# Side-chain replacements in an antibody Fv modelled against a MalT-like TPR protein

The binder covered a mostly helical surface on a MalT-like TPR region domain-containing protein from the BOP clade, where a patch of leucine and valine lay among polar and charged side chains. All structures and binding outcomes were predictions from modelled interfaces, and none was measured.

Target sequence: MGLGNPDYANTMYLLAKVLSQQGKGKDAEALIRESIRILEEAGLGESPACIQRMKFLSLELVKSKQLAEAENLQRKILHNLELSKVC

Starting antibody Fv: VH: EVQLQQSGAEIVRSGASVKLSCAASGFTAPLFFIHWVKQRPEQGLEWIGWILLEKGYTAYAPKFQGKATMTADTSSNTAYLQLSRLTSEDTAVYFCNGNQFGGPPSDDDYWGQGTTLTVSS VL: DVLMTQTPLSLPVSLGDQASISCRSSQSLLDDDGNTYLEWYLQKPGQSPKLLIYKVSNRFSGVPDRFSGSGSGTDFTLKISRVEAEDLGVYYCFQANPSLPTFGGGTKLEIK

Computed backbone of the complex, before any changes:
Amino acid sequence: MGLGNPDYANTMYLLAKVLSQQGKGKDAEALIRESIRILEEAGLGESPACIQRMKFLSLELVKSKQLAEAENLQRKILHNLELSKVC
Amino acid sequence: EVQLQQSGAEIVRSGASVKLSCAASGFTAPLFFIHWVKQRPEQGLEWIGWILLEKGYTAYAPKFQGKATMTADTSSNTAYLQLSRLTSEDTAVYFCNGNQFGGPPSDDDYWGQGTTLTVSS
Amino acid sequence: DVLMTQTPLSLPVSLGDQASISCRSSQSLLDDDGNTYLEWYLQKPGQSPKLLIYKVSNRFSGVPDRFSGSGSGTDFTLKISRVEAEDLGVYYCFQANPSLPTFGGGTKLEIK
């Protein structure tokens, strides 16, 4: 698998899930943000894959008491779902 | 090409601890996982856990939490598997397996030769 | 915990036969990105395991065309169209969930 393709972003997402389960929320947050950035730069920011990553990040932000950013992210998720032409 | 070289066979007393090694070379990707796999005589494969080289993150199968401890030495790119409070059920061959992500496309399934651990009374 | 159940446990065949090995997971292996990280390994006597199939149906480099994988959700199959002597050994399915990877119990392919 090559650097900067969706499989790399998927591996980072899966790793973020593991770190979150281990109570390493800051490391999980960093990885999921990087996974989201990779997808957005590839033009996939409104894709179902990116939306799932944003939902994960929102939950991590709630766990770490970053509630204002979590709310802003939820609004972005809703906006992206309205723009999506794929269910 | 990625190569995994495991440490030699061990005979260790019941109740003691042992530390097995898996030295990795030839990988180029930023995410390189070393998996540890146990196989008791005439038995199937059991996944123990993985460790991410360079960062030291780990995940363990529940059966091996408290039994196994994985560490890594970034200067030598070597993963270690420590097994504690050894019993006869720990007598097995232990394999390491490497997977890499985020580098140039390559084959991503590399196995060490296995290390035989014998636990004696 | 994802339980991987393989059937049969032992599969005696004659050379040239088709062989079919089943693997069933206790929960769906479909991930959020639409991927299924289901793998098949072969371990020959005295050797380390070797990857045959990844992501359900993709043959690993150097694996002959007679091997094929299929399935989705919870039910997966490895088929060997014409068994050769070099195919004998124990086959394992493996789900590669990074939080809790698990092996199936193994299927021994042997000559009857």

Residues were numbered sequentially along each chain, without an antibody numbering scheme. In the starting model, heavy-chain P30, L31, F33 and F101 gathered around target Y8 and T11. Heavy-chain W50 and Y57, with light-chain P98, covered target L14, L15, V18 and L19, while light-chain CDR-L1 supplied polar contacts. Each round was built on and compared with the parent, the best design up to that point.

## Round 1

With heavy-chain G to N at position 102 in place, the binder was predicted to fall far short of the parent. This CDR-H3 glycine had grazed target G2, L3 and Y8, and the variant could not be placed reliably. The loop may have needed glycine's small size or flexibility.

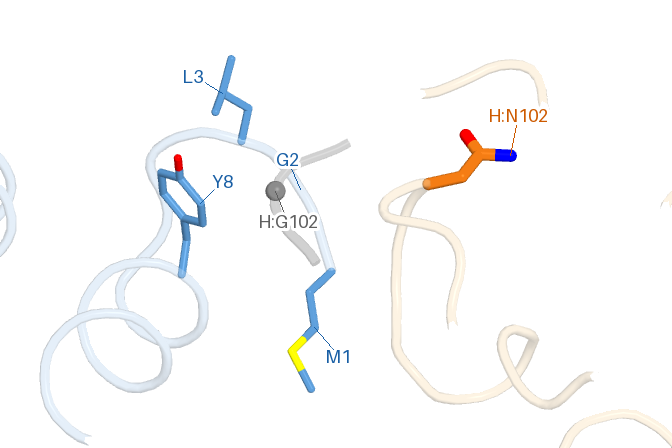
Heavy-chain G to N at position 102 on the parent's pose, with the old residue gray, the new one orange, and target M1, G2, L3 and Y8 blue. Dashes in these pictures mark polar contacts in a single prediction; the description keeps to bonds found in a majority of the models.

## Round 2

Light-chain N to F at position 35 brought a large loss in predicted binding. The CDR-L1 asparagine had made slight contact with target N10, and no dependable complex emerged with phenylalanine. A bulky nonpolar ring may have suited this polar edge poorly.

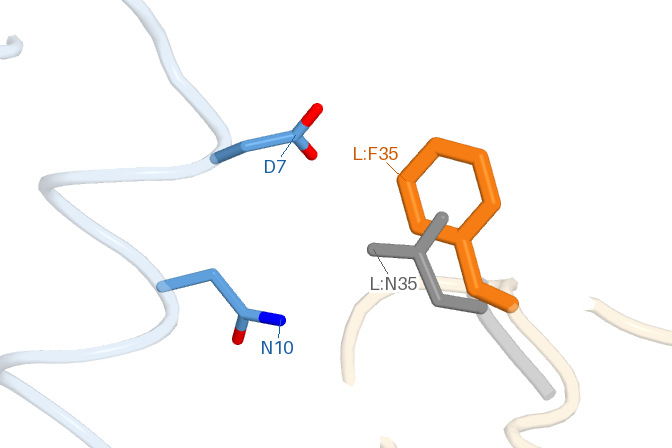
Light-chain N to F at position 35, with target D7 and N10.

## Round 3

Light-chain K to R at position 55 appeared to lower the modelled affinity greatly, leaving the binding arrangement uncertain. The CDR-L2 lysine had held no consistent target contact and arginine kept its charge, so the contacts did not explain the result.

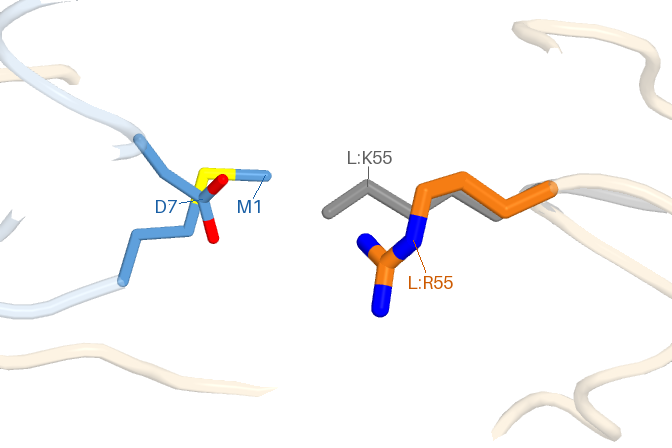
Light-chain K to R at position 55, with target M1 and D7.

## Round 4

Owing to heavy-chain F to N at position 33, Y to A at position 57 and S to N at position 106, the predicted complex weakened sharply and could not be positioned with confidence. F33 had rested against target T11 and Y57 against target L19 and D27, whereas S106 had no regular partner. Losing two aromatic surfaces was a plausible cause, though no replacement was isolated.

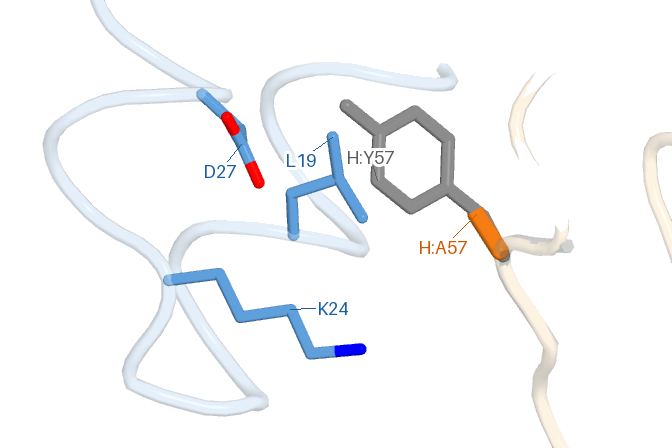
Heavy-chain Y to A at position 57, with target L19, K24 and D27.

## Round 5

With heavy-chain G to N at position 103, light-chain D to F at position 31 and light-chain D to S at position 33, the binder greatly underperformed the parent in prediction. G103 had brushed target M1, D31 had lacked a stable contact, and D33 had formed a salt bridge with target R53. Serine could not supply that charge, but without a trustworthy structure the cause remained open.

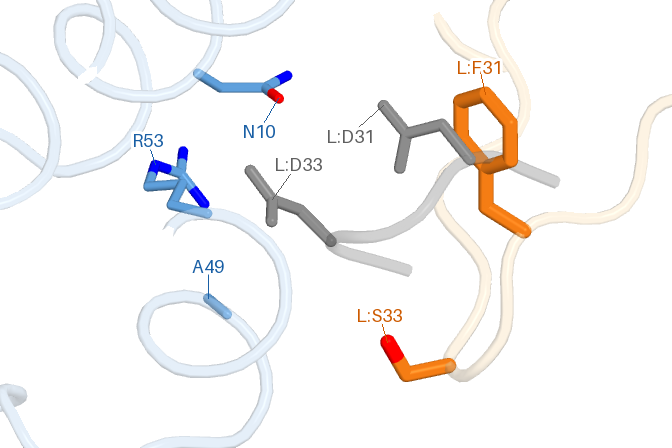
Light-chain D to F at position 31 and D to S at position 33, with target N10, A49 and R53.

## Round 6

Heavy-chain F to H at position 33, combined with light-chain D to G at position 32 and D to E at position 33, produced a large computed loss and no reliable complex. Light-chain D32 had hydrogen-bonded to target Y13, lain against Y13 and Q52, and paired with the charge of K17. Glycine removed that side chain, although the other replacements could also have disturbed contacts with target T11 and R53.

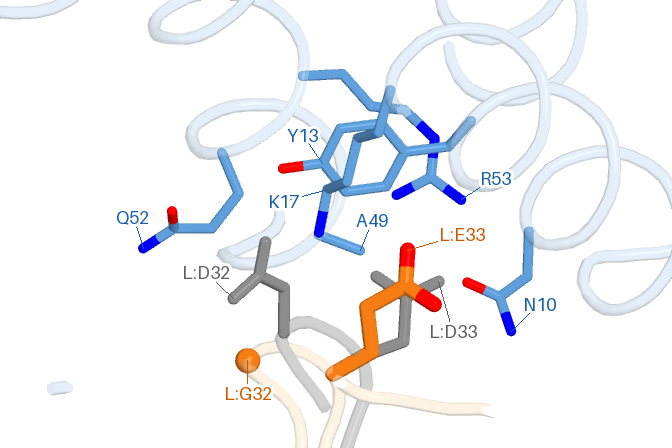
Light-chain D to G at position 32 and D to E at position 33, with target Y13, K17, Q52 and R53.

## Round 7

For heavy-chain G to S at position 103 alone, the expected affinity was far lower than the parent's. The variant's placement was unresolved, and glycine's marginal contact with target M1 did not account for so large an effect.

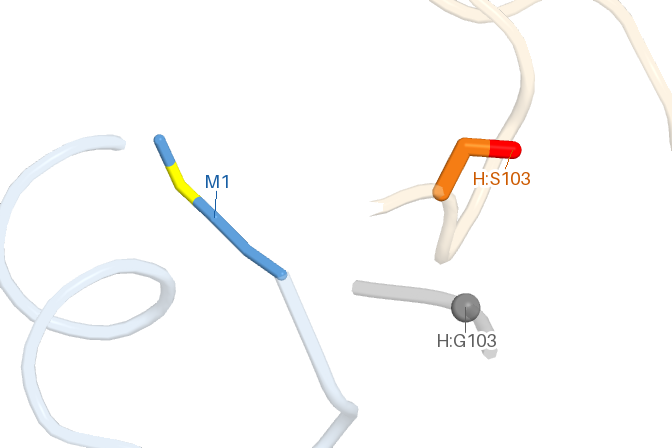
Heavy-chain G to S at position 103, with target M1.

## Round 8

Owing to light-chain D to P at position 32, the modelled complex weakened. Aspartate had engaged target Y13, K17 and Q52, whereas proline only skimmed Q52. The salt bridge from light-chain D33 to target R53 also disappeared, suggesting that proline's rigid ring altered the loop besides removing a charge.

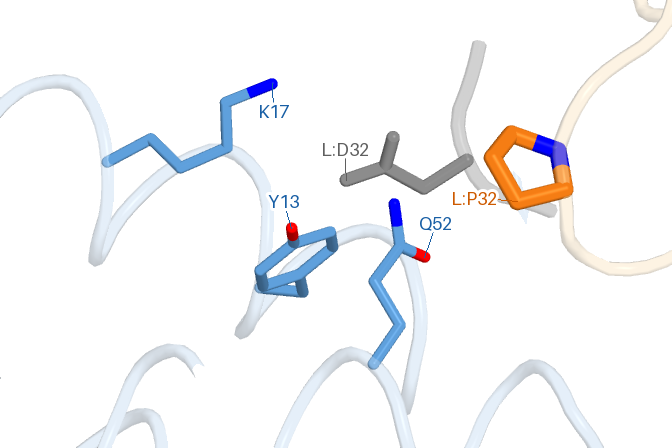
Light-chain D to P at position 32, with target Y13, K17 and Q52.

## Round 9

With light-chain V to A at position 56, the binder was predicted to fare far worse than the parent and had no well-defined placement. This CDR-L2 valine had made no lasting target contact, so any effect was presumably indirect, perhaps through the antibody's own packing.

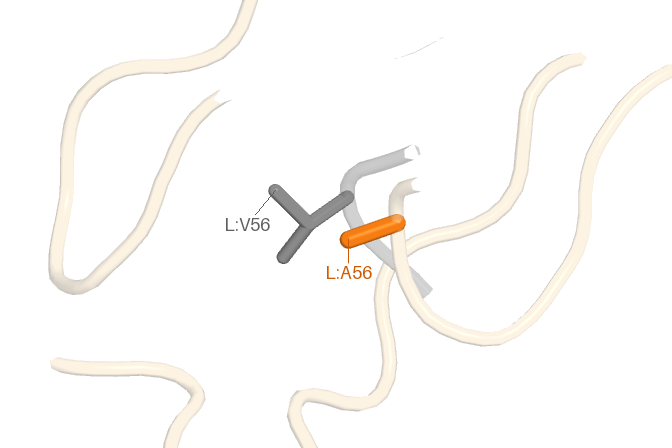
Light-chain V to A at position 56, with no target residue near enough to draw.

## Round 10

Heavy-chain L to V at position 52 and G to S at position 103, with light-chain N to Q at position 35, caused a steep loss in predicted binding. The original residues had lightly touched target L15, M1 and N10, respectively, and the new contacts could not be established. The serine had been damaging alone in round 7 and may have sufficed here.

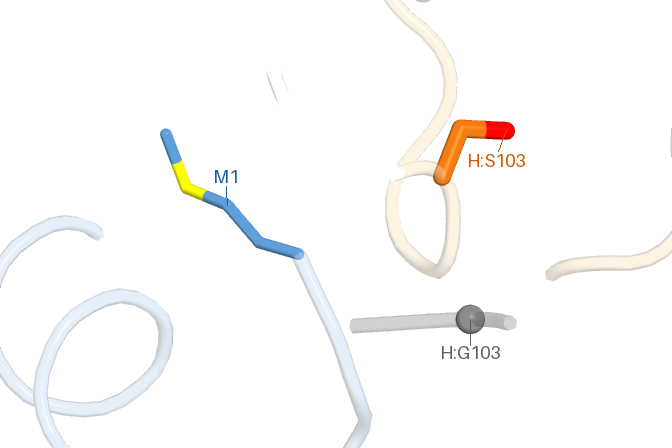
Heavy-chain G to S at position 103 on the parent's pose, with target M1.

## Round 11

After heavy-chain L to M at position 52, heavy-chain E to S at position 54 and light-chain P to I at position 98, the computed affinity was lower. M52 reached target L31, where leucine had grazed target L15, and position 54 still had no steady partner. P98 had packed against target L14 and V18, but isoleucine only brushed L14.

The binder shifted: heavy-chain F32 gained target Y8 and M12, and F33 gained target L15. Heavy-chain P30 and L31 lost target Y8, and the latter also lost T11. The new packing apparently did not repay these losses.

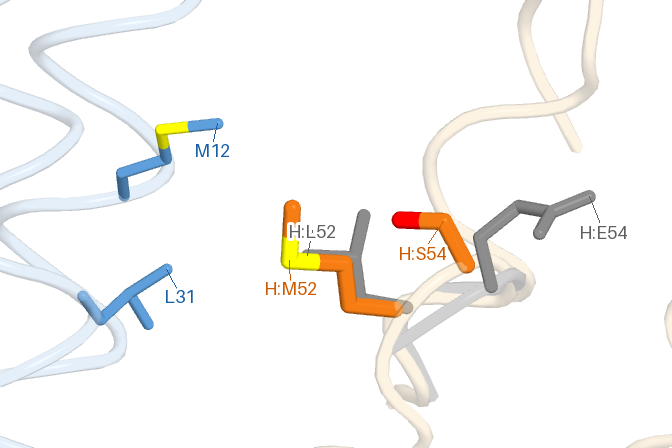
Heavy-chain L to M at position 52 and E to S at position 54, with target M12 and L31.

## Round 12

Owing to heavy-chain D to S at position 108, the predicted complex strengthened, and this variant replaced the starting design as the parent. Neither residue contacted the target consistently, but the binder shifted. Removing a charge may have changed how CDR-H3 settled, although direct contacts offered no explanation.

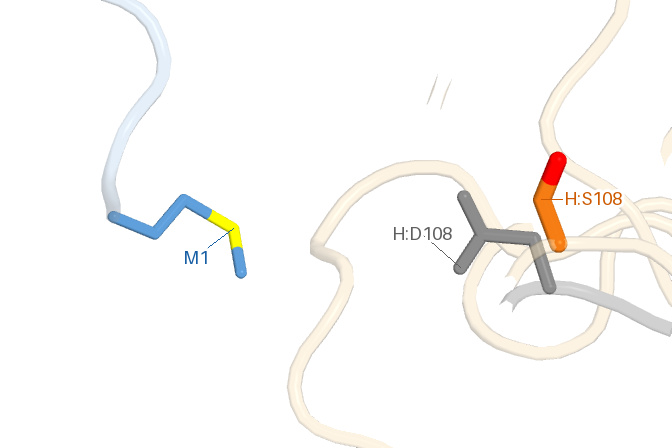
Heavy-chain D to S at position 108, with target M1.

## Round 13

With light-chain N to K at position 35, predicted binding fell far below that of the new parent, and no credible arrangement emerged. Asparagine had only grazed target N10. Phenylalanine, glutamine and lysine were all larger and all accompanied steep losses, suggesting limited room.

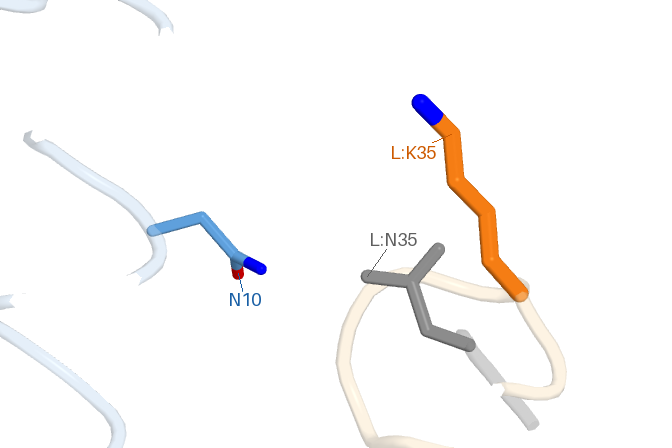
Light-chain N to K at position 35, with target N10.

## Round 14

Light-chain N to D at position 97 led to a large loss in modelled binding and an uncertain structure. The replacement added negative charge to CDR-L3 with little change in shape. Asparagine had no persistent target partner, so the contacts left the loss unexplained.

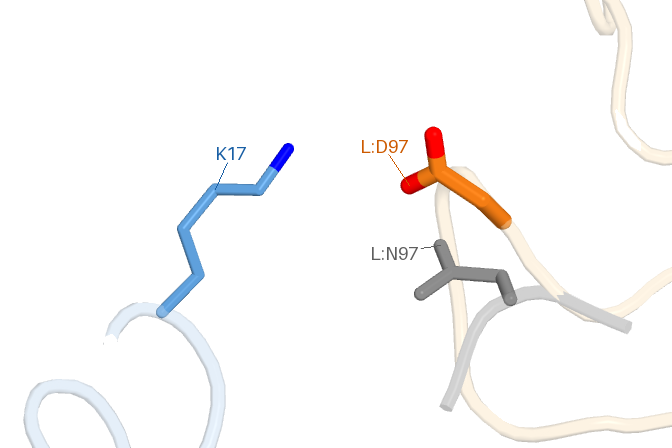
Light-chain N to D at position 97, with target K17.

## Round 15

Heavy-chain W to Y at position 50, with light-chain D to N at position 32 and S to D at position 99, gave a much lower expected affinity and no dependable model. In the parent, W50 had covered target L15 and V18, D32 had paired with target K17, and S99 had hydrogen-bonded to target Q21. The smaller ring or either change of charge could have been responsible.

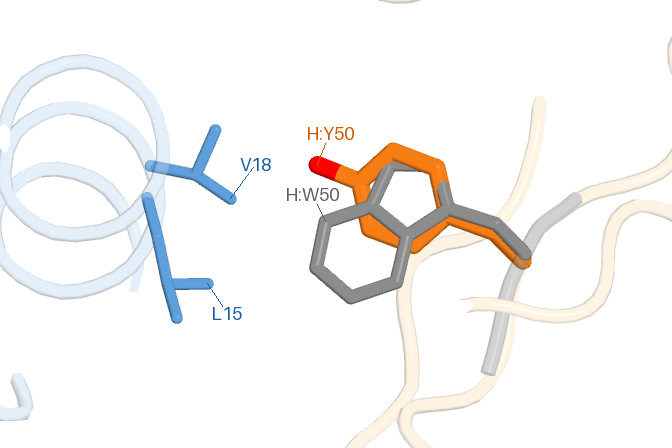
Heavy-chain W to Y at position 50, with target L15 and V18.

## Round 16

Owing to light-chain D to R at position 33, the computed complex weakened greatly and its geometry became uncertain. In this parent, aspartate had only skimmed target N10 and Y13. A long cationic side chain may have been unfavorable in a loop near target K17 and R53.

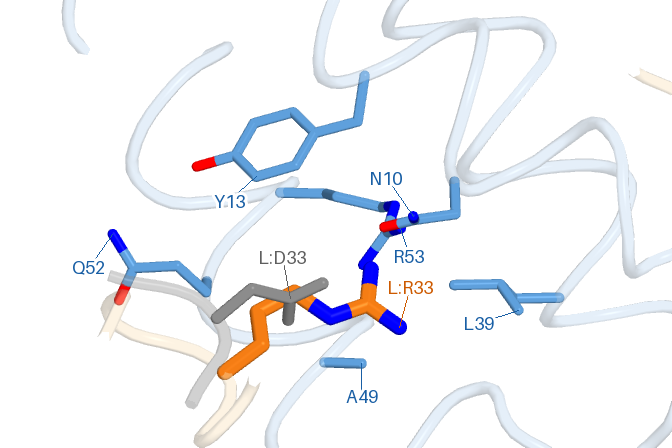
Light-chain D to R at position 33, with target N10, Y13, Q52 and R53.

## Round 17

With heavy-chain L to I at position 31, L to T at position 52 and G to K at position 103, the binder was predicted to outperform the parent, and all three were kept. Leucine at position 31 had lain against target Y8 and T11, whereas isoleucine met T11, M12 and L15. T52 retained a light touch on target L15, and K103 brushed target D7 where glycine had held no steady contact.

The binder shifted, bringing heavy-chain Y57 onto target L15 too. Fuller hydrophobic coverage and a positive charge near target D7 may have helped, but no single replacement could be credited.

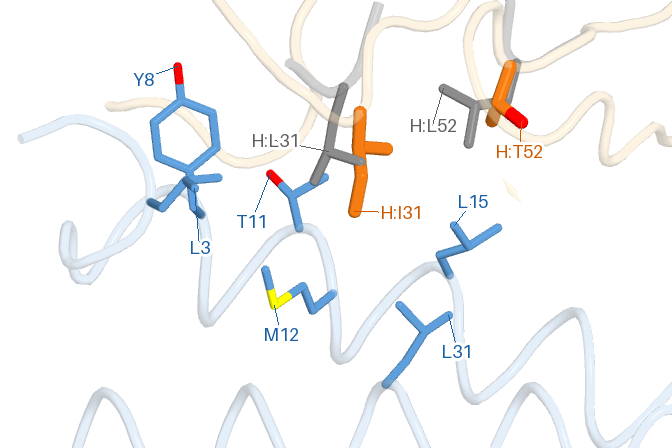
Heavy-chain L to I at position 31 and L to T at position 52, with target Y8, T11, M12 and L15.

## The resulting design and the target's preferences

The round 17 variant, which also carried heavy-chain S108 from round 12, was the best overall. Its predicted binding was far better than that of the starting design, and its interface was modelled with moderate confidence.

Final sequence: VH: EVQLQQSGAEIVRSGASVKLSCAASGFTAPIFFIHWVKQRPEQGLEWIGWITLEKGYTAYAPKFQGKATMTADTSSNTAYLQLSRLTSEDTAVYFCNGNQFGKPPSDSDYWGQGTTLTVSS VL: DVLMTQTPLSLPVSLGDQASISCRSSQSLLDDDGNTYLEWYLQKPGQSPKLLIYKVSNRFSGVPDRFSGSGSGTDFTLKISRVEAEDLGVYYCFQANPSLPTFGGGTKLEIK

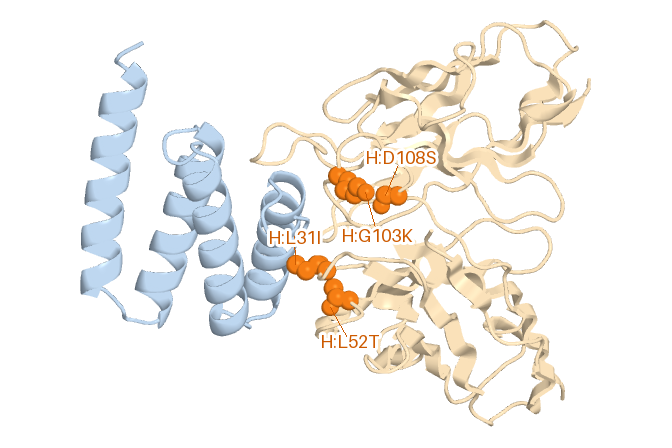
The whole final complex, with the target pale blue, the binder pale orange and side chains that differ from the start as orange spheres.

The predictions favored aliphatic and aromatic side chains around target L15, supplied by heavy-chain I31, F33, W50 and Y57. Heavy-chain A29, P30 and Q100 covered target Y8, and light-chain Y37 and P98 covered target L14. On the polar side, they favored acidic light-chain D31 and D32 opposite target K17, with hydrogen bonds from light-chain D32 to target Y13 and from light-chain Y37 to target N10. The backbones of heavy-chain T58 and F101 bonded to target Q22 and T11, respectively. Away from direct contact, serine was preferred to aspartate at heavy-chain position 108.

The predictions argued against replacing light-chain D32, enlarging light-chain N35 or heavy-chain G102, and placing arginine at light-chain position 33. Shrinking the heavy-chain aromatics also looked unfavorable, though it was tried only in combinations. Light-chain K55, V56 and N97 were best left alone, since even conservative replacements there sharply lowered predicted binding.